The target is thioredoxin from Bacillales, with the sequence: MQELMLGDLERYEKDRETWMLYLYTPMCGTCQMAGRMLEVTLEVLPGIECRKANLNYFPDLAGKWSVESVPCLLFFREGELAEKIYAFHSVPYLLEKTKEYLL

The starting binder is an antibody Fv, its heavy chain (HC) and light chain (LC) each numbered sequentially: VH: QVQLVQSGGGVVQPRRSLRLSCAASGFAVSEDYMHWVRQAPGKGLEWVAVILPKPDPMYYADSVKGRFTVSRDNSKNTLYLQMNSLRAEDTSVYYCARQEDYDDFDLDDFDATETWGQGTLVTVSS VL: QPVLTQPPSASGSPGQRVTISCSGSSSNISGKDINWYQQLPGTAPKLLIYSNNFRPSGVPDRFSGSKSGTSASLAISGLQSEDEAVYYCAALIFRGGPRYVFGGGTKLTVL

In silico complex, binder last:
């Protein structure tokens, strides 16, 4: 899972992409566990585009999409925010939600 | 071995300025989250500021924003807090603190590490 | 209004278990990592628990953390006189950027 680069957000929105954004911070044990579950989920769904971002470097993101805490997974469908989750639970849960929101 | 040694405190009159120093050893101040936290006499902890690794974004508590500036000098491995327009309510023990930056999901090596300086008293008194 | 609320004091006898609570608004704490700090008299704070329930190296296992619903808890079992300290919960929130917040602190007295 690659880091989100500056400019990627504008490109994904302009191109009306279907993708996911994983928001985390360092020194976050819950983020560490959730991130591993998400990486396993993406191995089962190789056609799904997902990026990660350290929210400390993207202060405007929290305001734009009302992100209250990390970890947080944002689901974008055709360039628009479809859903966000804070509780990751398990790999089967993430598979179910990714299929529900994006496929 | 990681250490933070603080200096630069003292008694100062209102509306004056003071710069606090926090000298680091055992790690590079440029590579970690560096915080200032203060504690007024008999009161709780209040976060003041943080400077992050490159490109060095800085964030401040509302109570100090516009008056205080966090910075670091990498050649001296030292964190600073420049305090301008000081007020009586800025009277506190000021701590610097290091929060180690982990940006990879490596559970085998994840052990949260924080190092705190010894504290520096700043008294703002007429 | 404080983002994190703690009782101002707690007490227990040697050998007993004491629990210190930390609560926020219902939306602010349920998904957050909560840290706990111990401040012994006259000393800098020390990280005691990170990410709700993990102990840094060197912290005795009689200290434990948990989080449920809108509340986090620090538990100290086998209470000892040297546990007399002020305990702070802390969290990272985002408002126009990151903000690190501390609870008001709980002064623990060992009777």
């Amino acid at each position: 899972m690659q880091e989100l680069m500056l400019g990627d957000l504008e490109r994904y929105e302009k191109d009306r992409e279907t993708w996911m954004l994983y928001l985390y911070t360092p020194m976050c044990g819950t983020c560490q566990m959730a991130g591993r579950m998400l990486e396993v989920t993406l191995e089962v769904l190789p056609g799904i585009e997902c990026r990660k971002a350290n929210l400390n470097y993207f202060p405007d993101l929290a305001g734009k999409w009302s992100v209250e805490s990390v970890p947080c997974l944002l689901f974008f469908r055709e360039g628009e925010l479809a859903e966000k989750i804070y509780a990751f639970h398990s790999v089967p849960y993430l598979l179910e939600k990714t299929k529900e929101y994006l496929l | 071995q990681v250490q933070l040694v603080q200096s630069g405190g003292g008694v100062v009159q209102p509306r004056r300025s003071l710069r606090l120093s926090c000298a680091a050893s055992g790690f590079a101040v440029s590579e970690d989250y560096m915080h200032w936290v203060r504690q007024a006499p008999g009161k709780g902890l209040e976060w003041v500021a943080v400077i992050l690794p490159k490109p060095d974004p800085m964030y401040y508590a509302d109570s100090v924003k516009g008056r205080f500036t966090v910075s670091r000098d990498n050649s001296k491995n030292t964190l600073y807090l420049q305090m301008n327009s000081l007020r009586a309510e800025d009277t506190s023990v000021y701590y610097c603190a290091r929060q180690e930056d982990y940006d990879d999901f490596d559970l085998d090596d994840f052990d949260a590490t924080e190092t705190w300086g010894q504290g520096t008293l700043v008294t703002v008194s007429s | 209004q404080p983002v994190l609320t703690q009782p101002p004091s707690a007490s227990g006898s040697p050998g007993q278990r004491v629990t210190i609570s930390c609560s926020g608004s219902s939306s602010n704490i349920s998904g957050k990592d909560i840290n706990w700090y111990q401040q012994l008299p006259g000393t800098a704070p020390k990280l005691l628990i990170y990410s709700n329930n993990f102990r840094p190296s060197g912290v005795p296992d009689r200290f434990s953390g948990s989080k449920s619903g809108t509340s986090a808890s620090l538990a100290i079992s086998g209470l000892q006189s040297e546990d007399e300290a002020v305990y702070y919960c802390a969290a990272l929130i985002f408002r126009g950027g990151p903000r690190y917040v501390f609870g008001g602190g709980t002064k623990l007295t060992v009777l």

All structures and binding effects described here are computed, not measured.

The first variant is HC Pro57Lys + LC Pro98Gln. In the starting design, which serves as the reference, these prolines rest against target Tyr57 and Asn56, respectively. Predicted affinity falls sharply. No reliable pose emerges, so contacts cannot explain the result, although long polar side chains may be poor substitutes for compact nonpolar ones here.

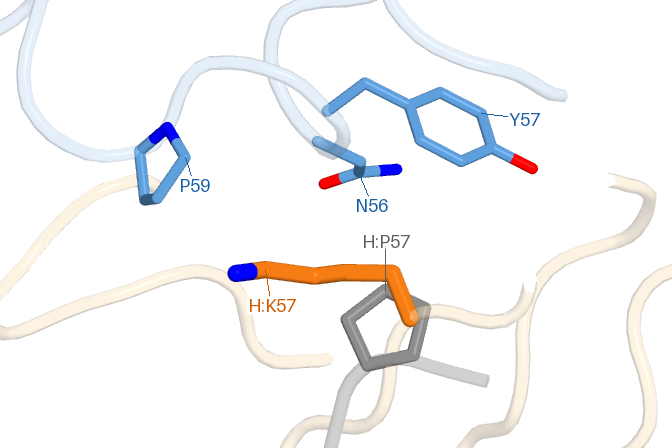
HC Pro57Lys near target Asn56, Tyr57 and Pro59, with the old side chain gray, the new one orange and target residues blue. Only one of the repeated predictions is pictured each time, with dashes for its possible hydrogen bonds; the text goes by what most predictions agree on, which may be fewer bonds.

HC Leu52His + LC Pro98Asn replaces a leucine lying against target Asn56 and Tyr57, along with the proline beside Asn56. The variant greatly underperforms in silico and cannot be placed with confidence. Polar replacements may again disturb packing on this target helix, but neither mutation is tested alone.

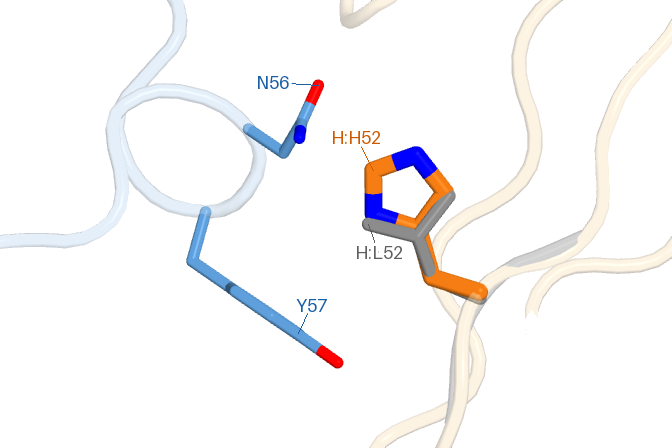
HC Leu52His, superimposed on the reference pose, with target Asn56 and Tyr57.

In HC Asp101Thr + HC Leu107Val, the original aspartate grazes target Pro26 and the leucine contacts target Gln32. The predicted effect is negative. HC Thr101 now packs against Pro26, while HC Val107 makes no lasting contact. The shorter reach of valine may cost more than the threonine adds.

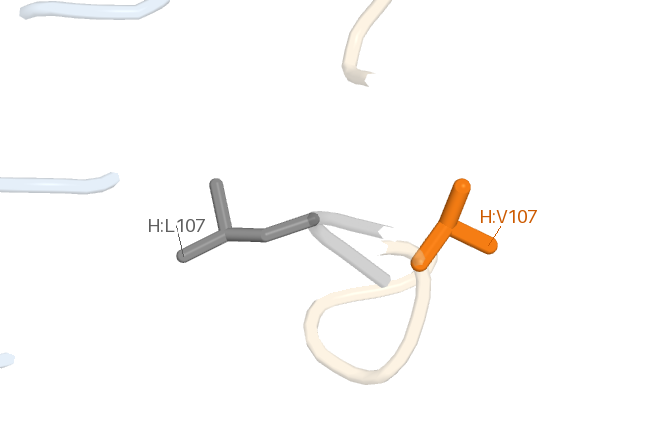
HC Leu107Val, with the reference overlaid on the variant's pose and no target residue near enough to draw.

HC Tyr102Val + HC Phe110Tyr alters two aromatic residues of CDR-H3. The tyrosine only brushes target Pro26 and Met27, whereas the phenylalanine contacts target Met27, Gly29 and Gln32. Predicted affinity rises, and this variant becomes the reference. HC Val102 packs against Met27 and forms a backbone-to-backbone hydrogen bond with it, while HC Tyr110 retains the Met27 contact. HC Phe105 also joins Met27, leaving target Tyr22, Tyr24 and Lys52. The β-branched valine may favor an extended backbone that pairs with the target loop, though the credit belongs to the two mutations together.

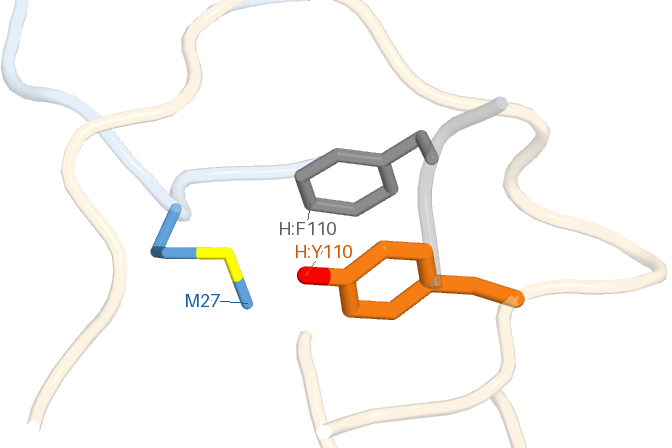
HC Phe110Tyr beside target Met27, with the reference overlaid on the variant's pose.

HC Glu100Phe + LC Gly96Met changes a glutamate that lies against target Met27 and a glycine at the fringe of target Pro59, Ala62 and Gly63. The variant underperforms in silico. LC Met96 makes a backbone hydrogen bond with Pro59, but HC Phe100 finds no stable partner, the pose shifts, and HC Val102 loses its bond to Met27. Added bulk at either site may push the binder out of register.

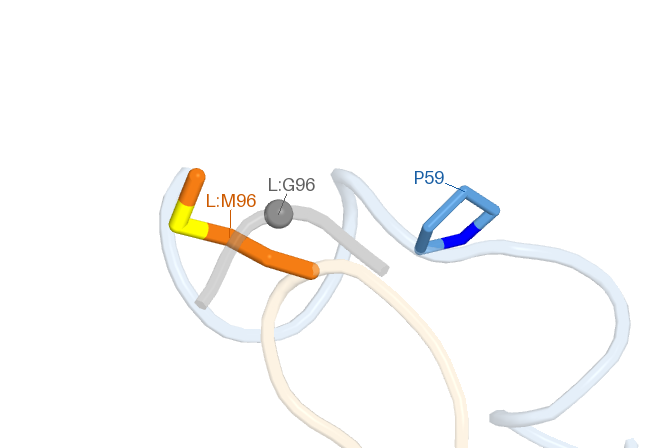
LC Gly96Met beside target Pro59, with the reference overlaid on the variant's pose.

Next comes HC Tyr33His + HC Asp101His. The tyrosine packs against target Pro26 and Asn56 and hydrogen-bonds to target Asn54 and Asn56; the aspartate scarcely reaches Pro26. The predicted effect is strongly negative. There is no dependable pose to inspect, but histidine may be too short to reproduce the tyrosine's combination of ring packing and hydrogen bonding.

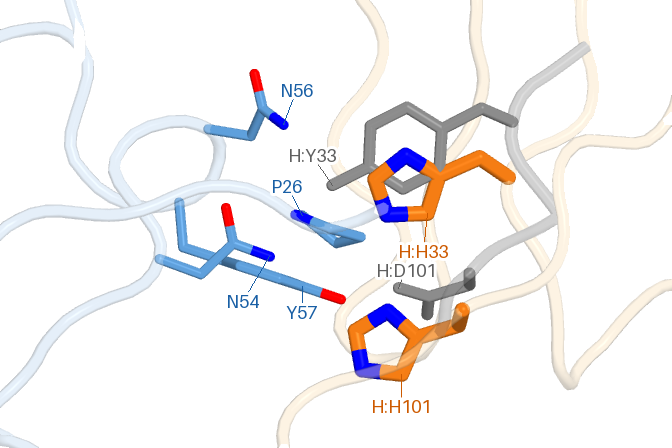
HC Tyr33His + HC Asp101His with target Pro26, Asn54, Asn56 and Tyr57.

LC Phe94Leu + LC Gly96Arg modifies CDR-L3. The phenylalanine sits among target Thr25, Leu55, Asn56, Glu68, Ser69 and Val70, its backbone bonded to that of Glu68, while the glycine skims the helix around target Pro59. Predicted affinity falls steeply. In a shifted pose, LC Leu94 retains only Leu55, and LC Arg96 hardly meets Pro59. Leucine probably cannot span the surface that the ring covers.

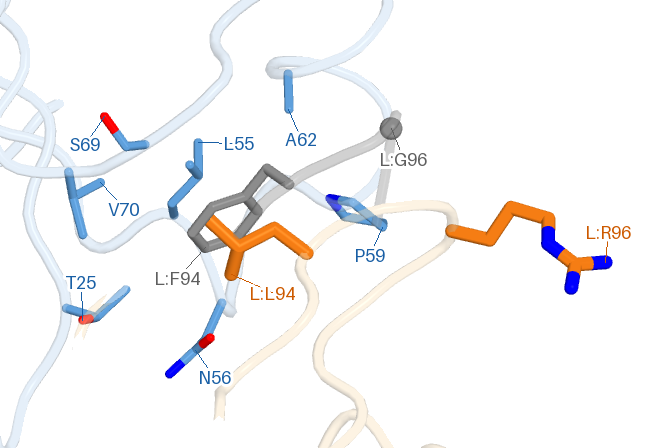
LC Phe94Leu + LC Gly96Arg amid target residues including Thr25, Leu55, Pro59 and Val70.

HC Tyr110Val + LC Phe94Ala replaces that same LC ring together with the tyrosine on target Met27. The variant underperforms in silico by a wide margin. The binder moves, LC Ala94 contacts only target Leu55, and HC Val110 leaves Met27 for a glancing contact with target Gln32. Both replacements of LC Phe94 thus suggest that hydrophobicity without sufficient size is inadequate there.

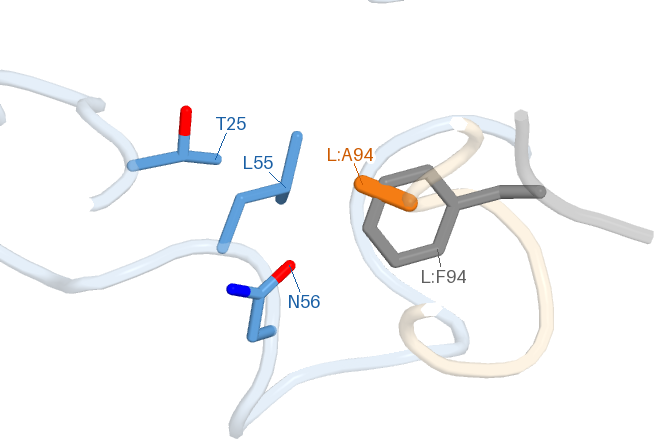
LC Phe94Ala with target Thr25, Leu55 and Asn56, the reference overlaid on the variant's pose.

HC Asp103Val + LC Asp33Trp exchanges two aspartates. The first lies against target Tyr24 and Pro26. The second contacts target Cys28 and Thr30, hydrogen-bonding to the backbone of Gly29 and Thr30 and to the Thr30 side chain. The predicted effect is large and negative. HC Val103 keeps its packing, but LC Trp33 lies against target Cys28 and Val70 without those hydrogen bonds, and the pose changes. A carboxylate suits the exposed amide groups at the start of a helix, so its removal from LC position 33 is a likely cause.

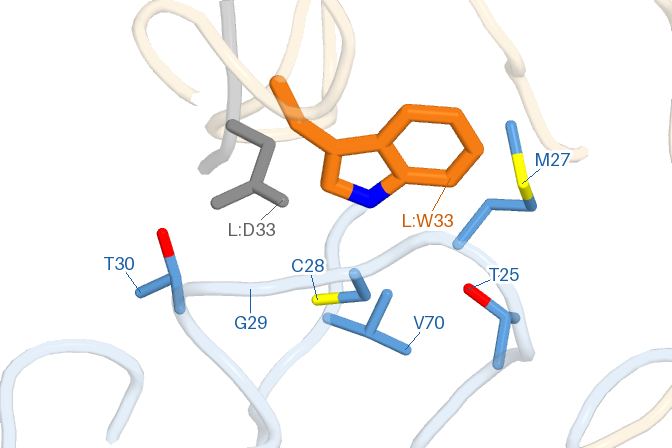
LC Asp33Trp with target residues including Cys28, Gly29, Thr30 and Val70.

HC Tyr33Lys + LC Lys32Val substitutes the tyrosine bonded to target Asn54 and Asn56 and a lysine resting on target Ser69. Predicted affinity falls markedly. HC Lys33 only grazes Asn56, and LC Val32 has little contact with target Ser69 and Val70. As with histidine, the replacement at HC position 33 seems unable to do the tyrosine's work, although the LC mutation may contribute.

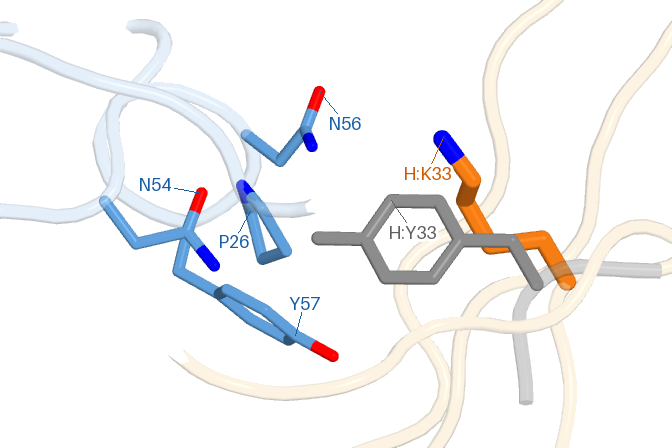
HC Tyr33Lys with target Pro26, Asn54, Asn56 and Tyr57.

In HC Asp103Asn + LC Phe54Asn, the aspartate starts against target Tyr24 and Pro26, and the phenylalanine just reaches target Met33. The variant substantially underperforms in silico. HC Asn103 makes only faint contacts, LC Asn54 makes no steady ones, and the backbone bond from HC Val102 to target Met27 disappears. Since that bond also vanishes in the variant carrying HC Val103, the aspartate may help shape CDR-H3.

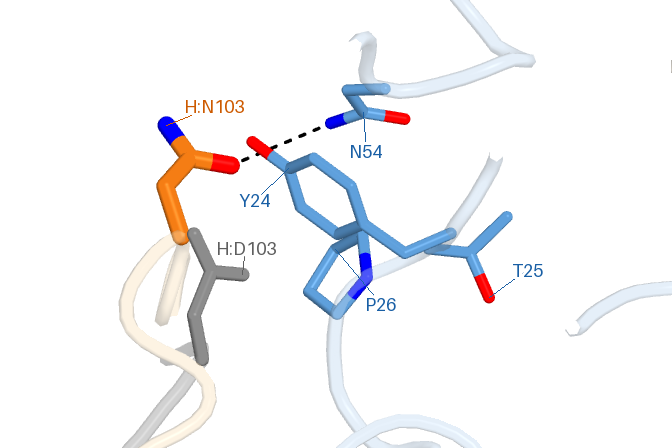
HC Asp103Asn with target Tyr24, Thr25, Pro26 and Asn54.

HC Gln99Asp + LC Gly31Ser changes a glutamine on target Met27 and a glycine loosely adjoining target Thr30, Val70 and Pro71. The predicted effect is strongly negative. HC Asp99 hydrogen-bonds to target Tyr57, and LC Ser31 has no persistent contact. Meanwhile, HC Tyr33 loses its packing on target Pro26 and Asn56 and its bond to Asn54. The new hydrogen bond apparently cannot repay that disruption.

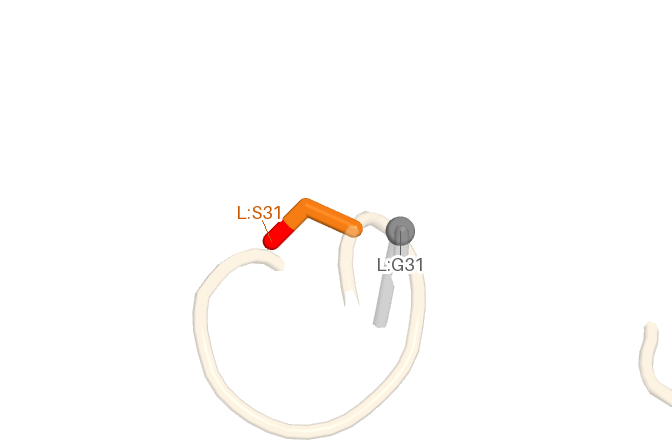
LC Gly31Ser, with the reference overlaid on the variant's pose and no target residue within drawing range.

HC Pro57Val + HC Glu100Leu replaces the proline on target Tyr57 and the glutamate on target Met27. The variant outperforms the reference in silico and takes its place. Both new side chains keep their predecessors' partners, and HC Asp103 gains a hydrogen bond to target Tyr24. Leucine plausibly suits the nonpolar methionine better than glutamate does, while fitting where the larger phenylalanine does not. Valine, unlike lysine, keeps HC position 57 compact and nonpolar. The two contributions cannot be separated.

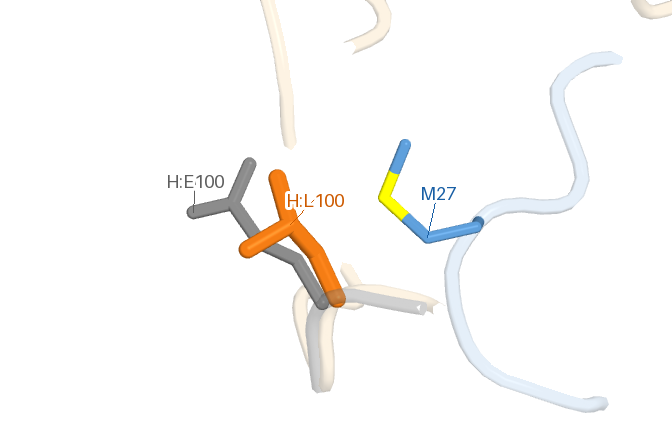
HC Glu100Leu beside target Met27.

HC Pro55Glu + LC Asp33Asn alters a proline at the edge of target Tyr57 and the aspartate bonded to target Gly29 and Thr30. Predicted affinity falls sharply, and the pose is too uncertain for contacts to be assigned. Asparagine, like tryptophan, lacks the negative charge that may suit the start of this helix, but the new glutamate could also be responsible.

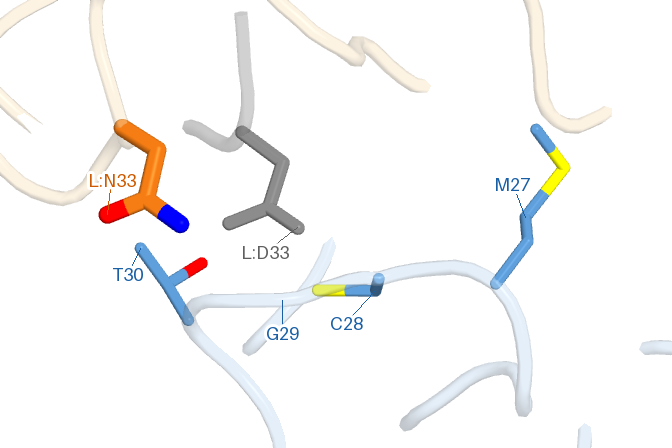
LC Asp33Asn with target Met27, Cys28, Gly29 and Thr30.

HC Asp104Asn + HC Tyr110Asp changes an aspartate salt-bridged to target Arg36 and the tyrosine on target Met27. The predicted effect is large and negative. HC Asn104 instead bonds to the backbone of target Thr25, Met27 and Cys28, HC Asp110 has no steady contact, and HC Val102 loses its backbone bond to Met27. The lost ion pair and aromatic packing probably outweigh the new polar contacts.

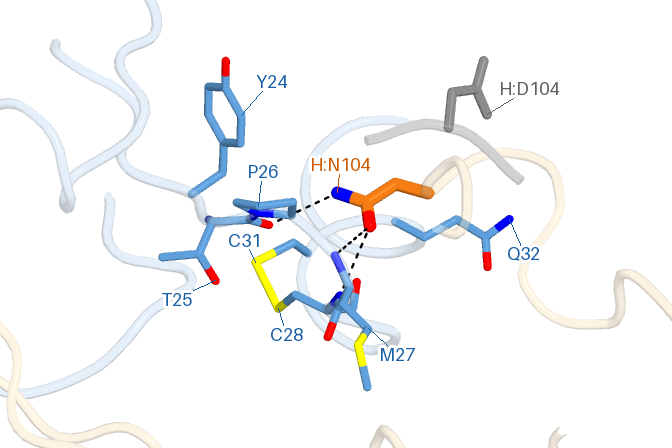
HC Asp104Asn with target residues including Thr25, Met27, Cys28 and Gln32.

The best design overall carries HC Pro57Val + HC Glu100Leu + HC Tyr102Val + HC Phe110Tyr. It far outperforms the starting design in silico, and its interface is predicted with confidence. Its sequence is: VH: QVQLVQSGGGVVQPRRSLRLSCAASGFAVSEDYMHWVRQAPGKGLEWVAVILPKPDVMYYADSVKGRFTVSRDNSKNTLYLQMNSLRAEDTSVYYCARQLDVDDFDLDDYDATETWGQGTLVTVSS VL: QPVLTQPPSASGSPGQRVTISCSGSSSNISGKDINWYQQLPGTAPKLLIYSNNFRPSGVPDRFSGSKSGTSASLAISGLQSEDEAVYYCAALIFRGGPRYVFGGGTKLTVL

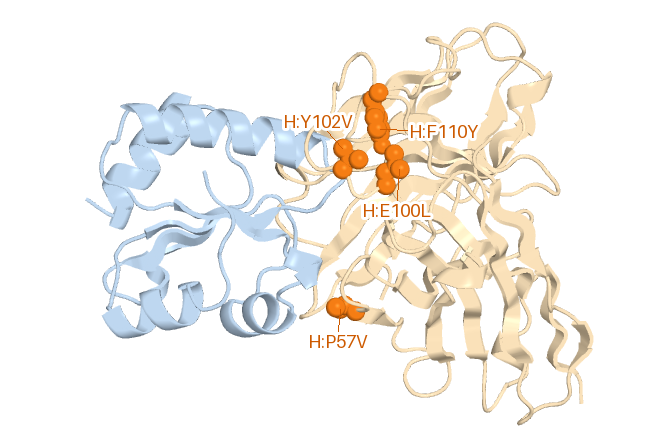
The final complex, with the target pale blue, the binder pale orange and the side chains that differ from the start as orange spheres.

Against this thioredoxin, the predictions favor a binder that surrounds target Met27 with hydrophobic surface: leucine at HC position 100, aromatic rings at HC positions 105 and 110, and HC Val102 pairing with the methionine's backbone. They also favor HC Tyr33 for packing and hydrogen bonding around target Asn54 and Asn56, the broad ring of LC Phe94 between target Leu55 and Val70, and the carboxylate of LC Asp33 at target Gly29 and Thr30. Aliphatic residues at HC positions 52 and 57 suit target Tyr57, while HC Asp103 and Asp104 serve target Tyr24 and Arg36, respectively.

Because the mutations come in pairs, these preferences for single positions are inferences. On that footing, the predictions disfavor replacing HC Tyr33, HC Tyr110 or LC Phe94 with smaller or nonaromatic residues, neutralizing the interface aspartates, and putting polar side chains in place of the nonpolar ones beside target Asn56 and Tyr57. They also disfavor new contacts that come at the expense of HC Tyr33 or of the backbone bond to target Met27.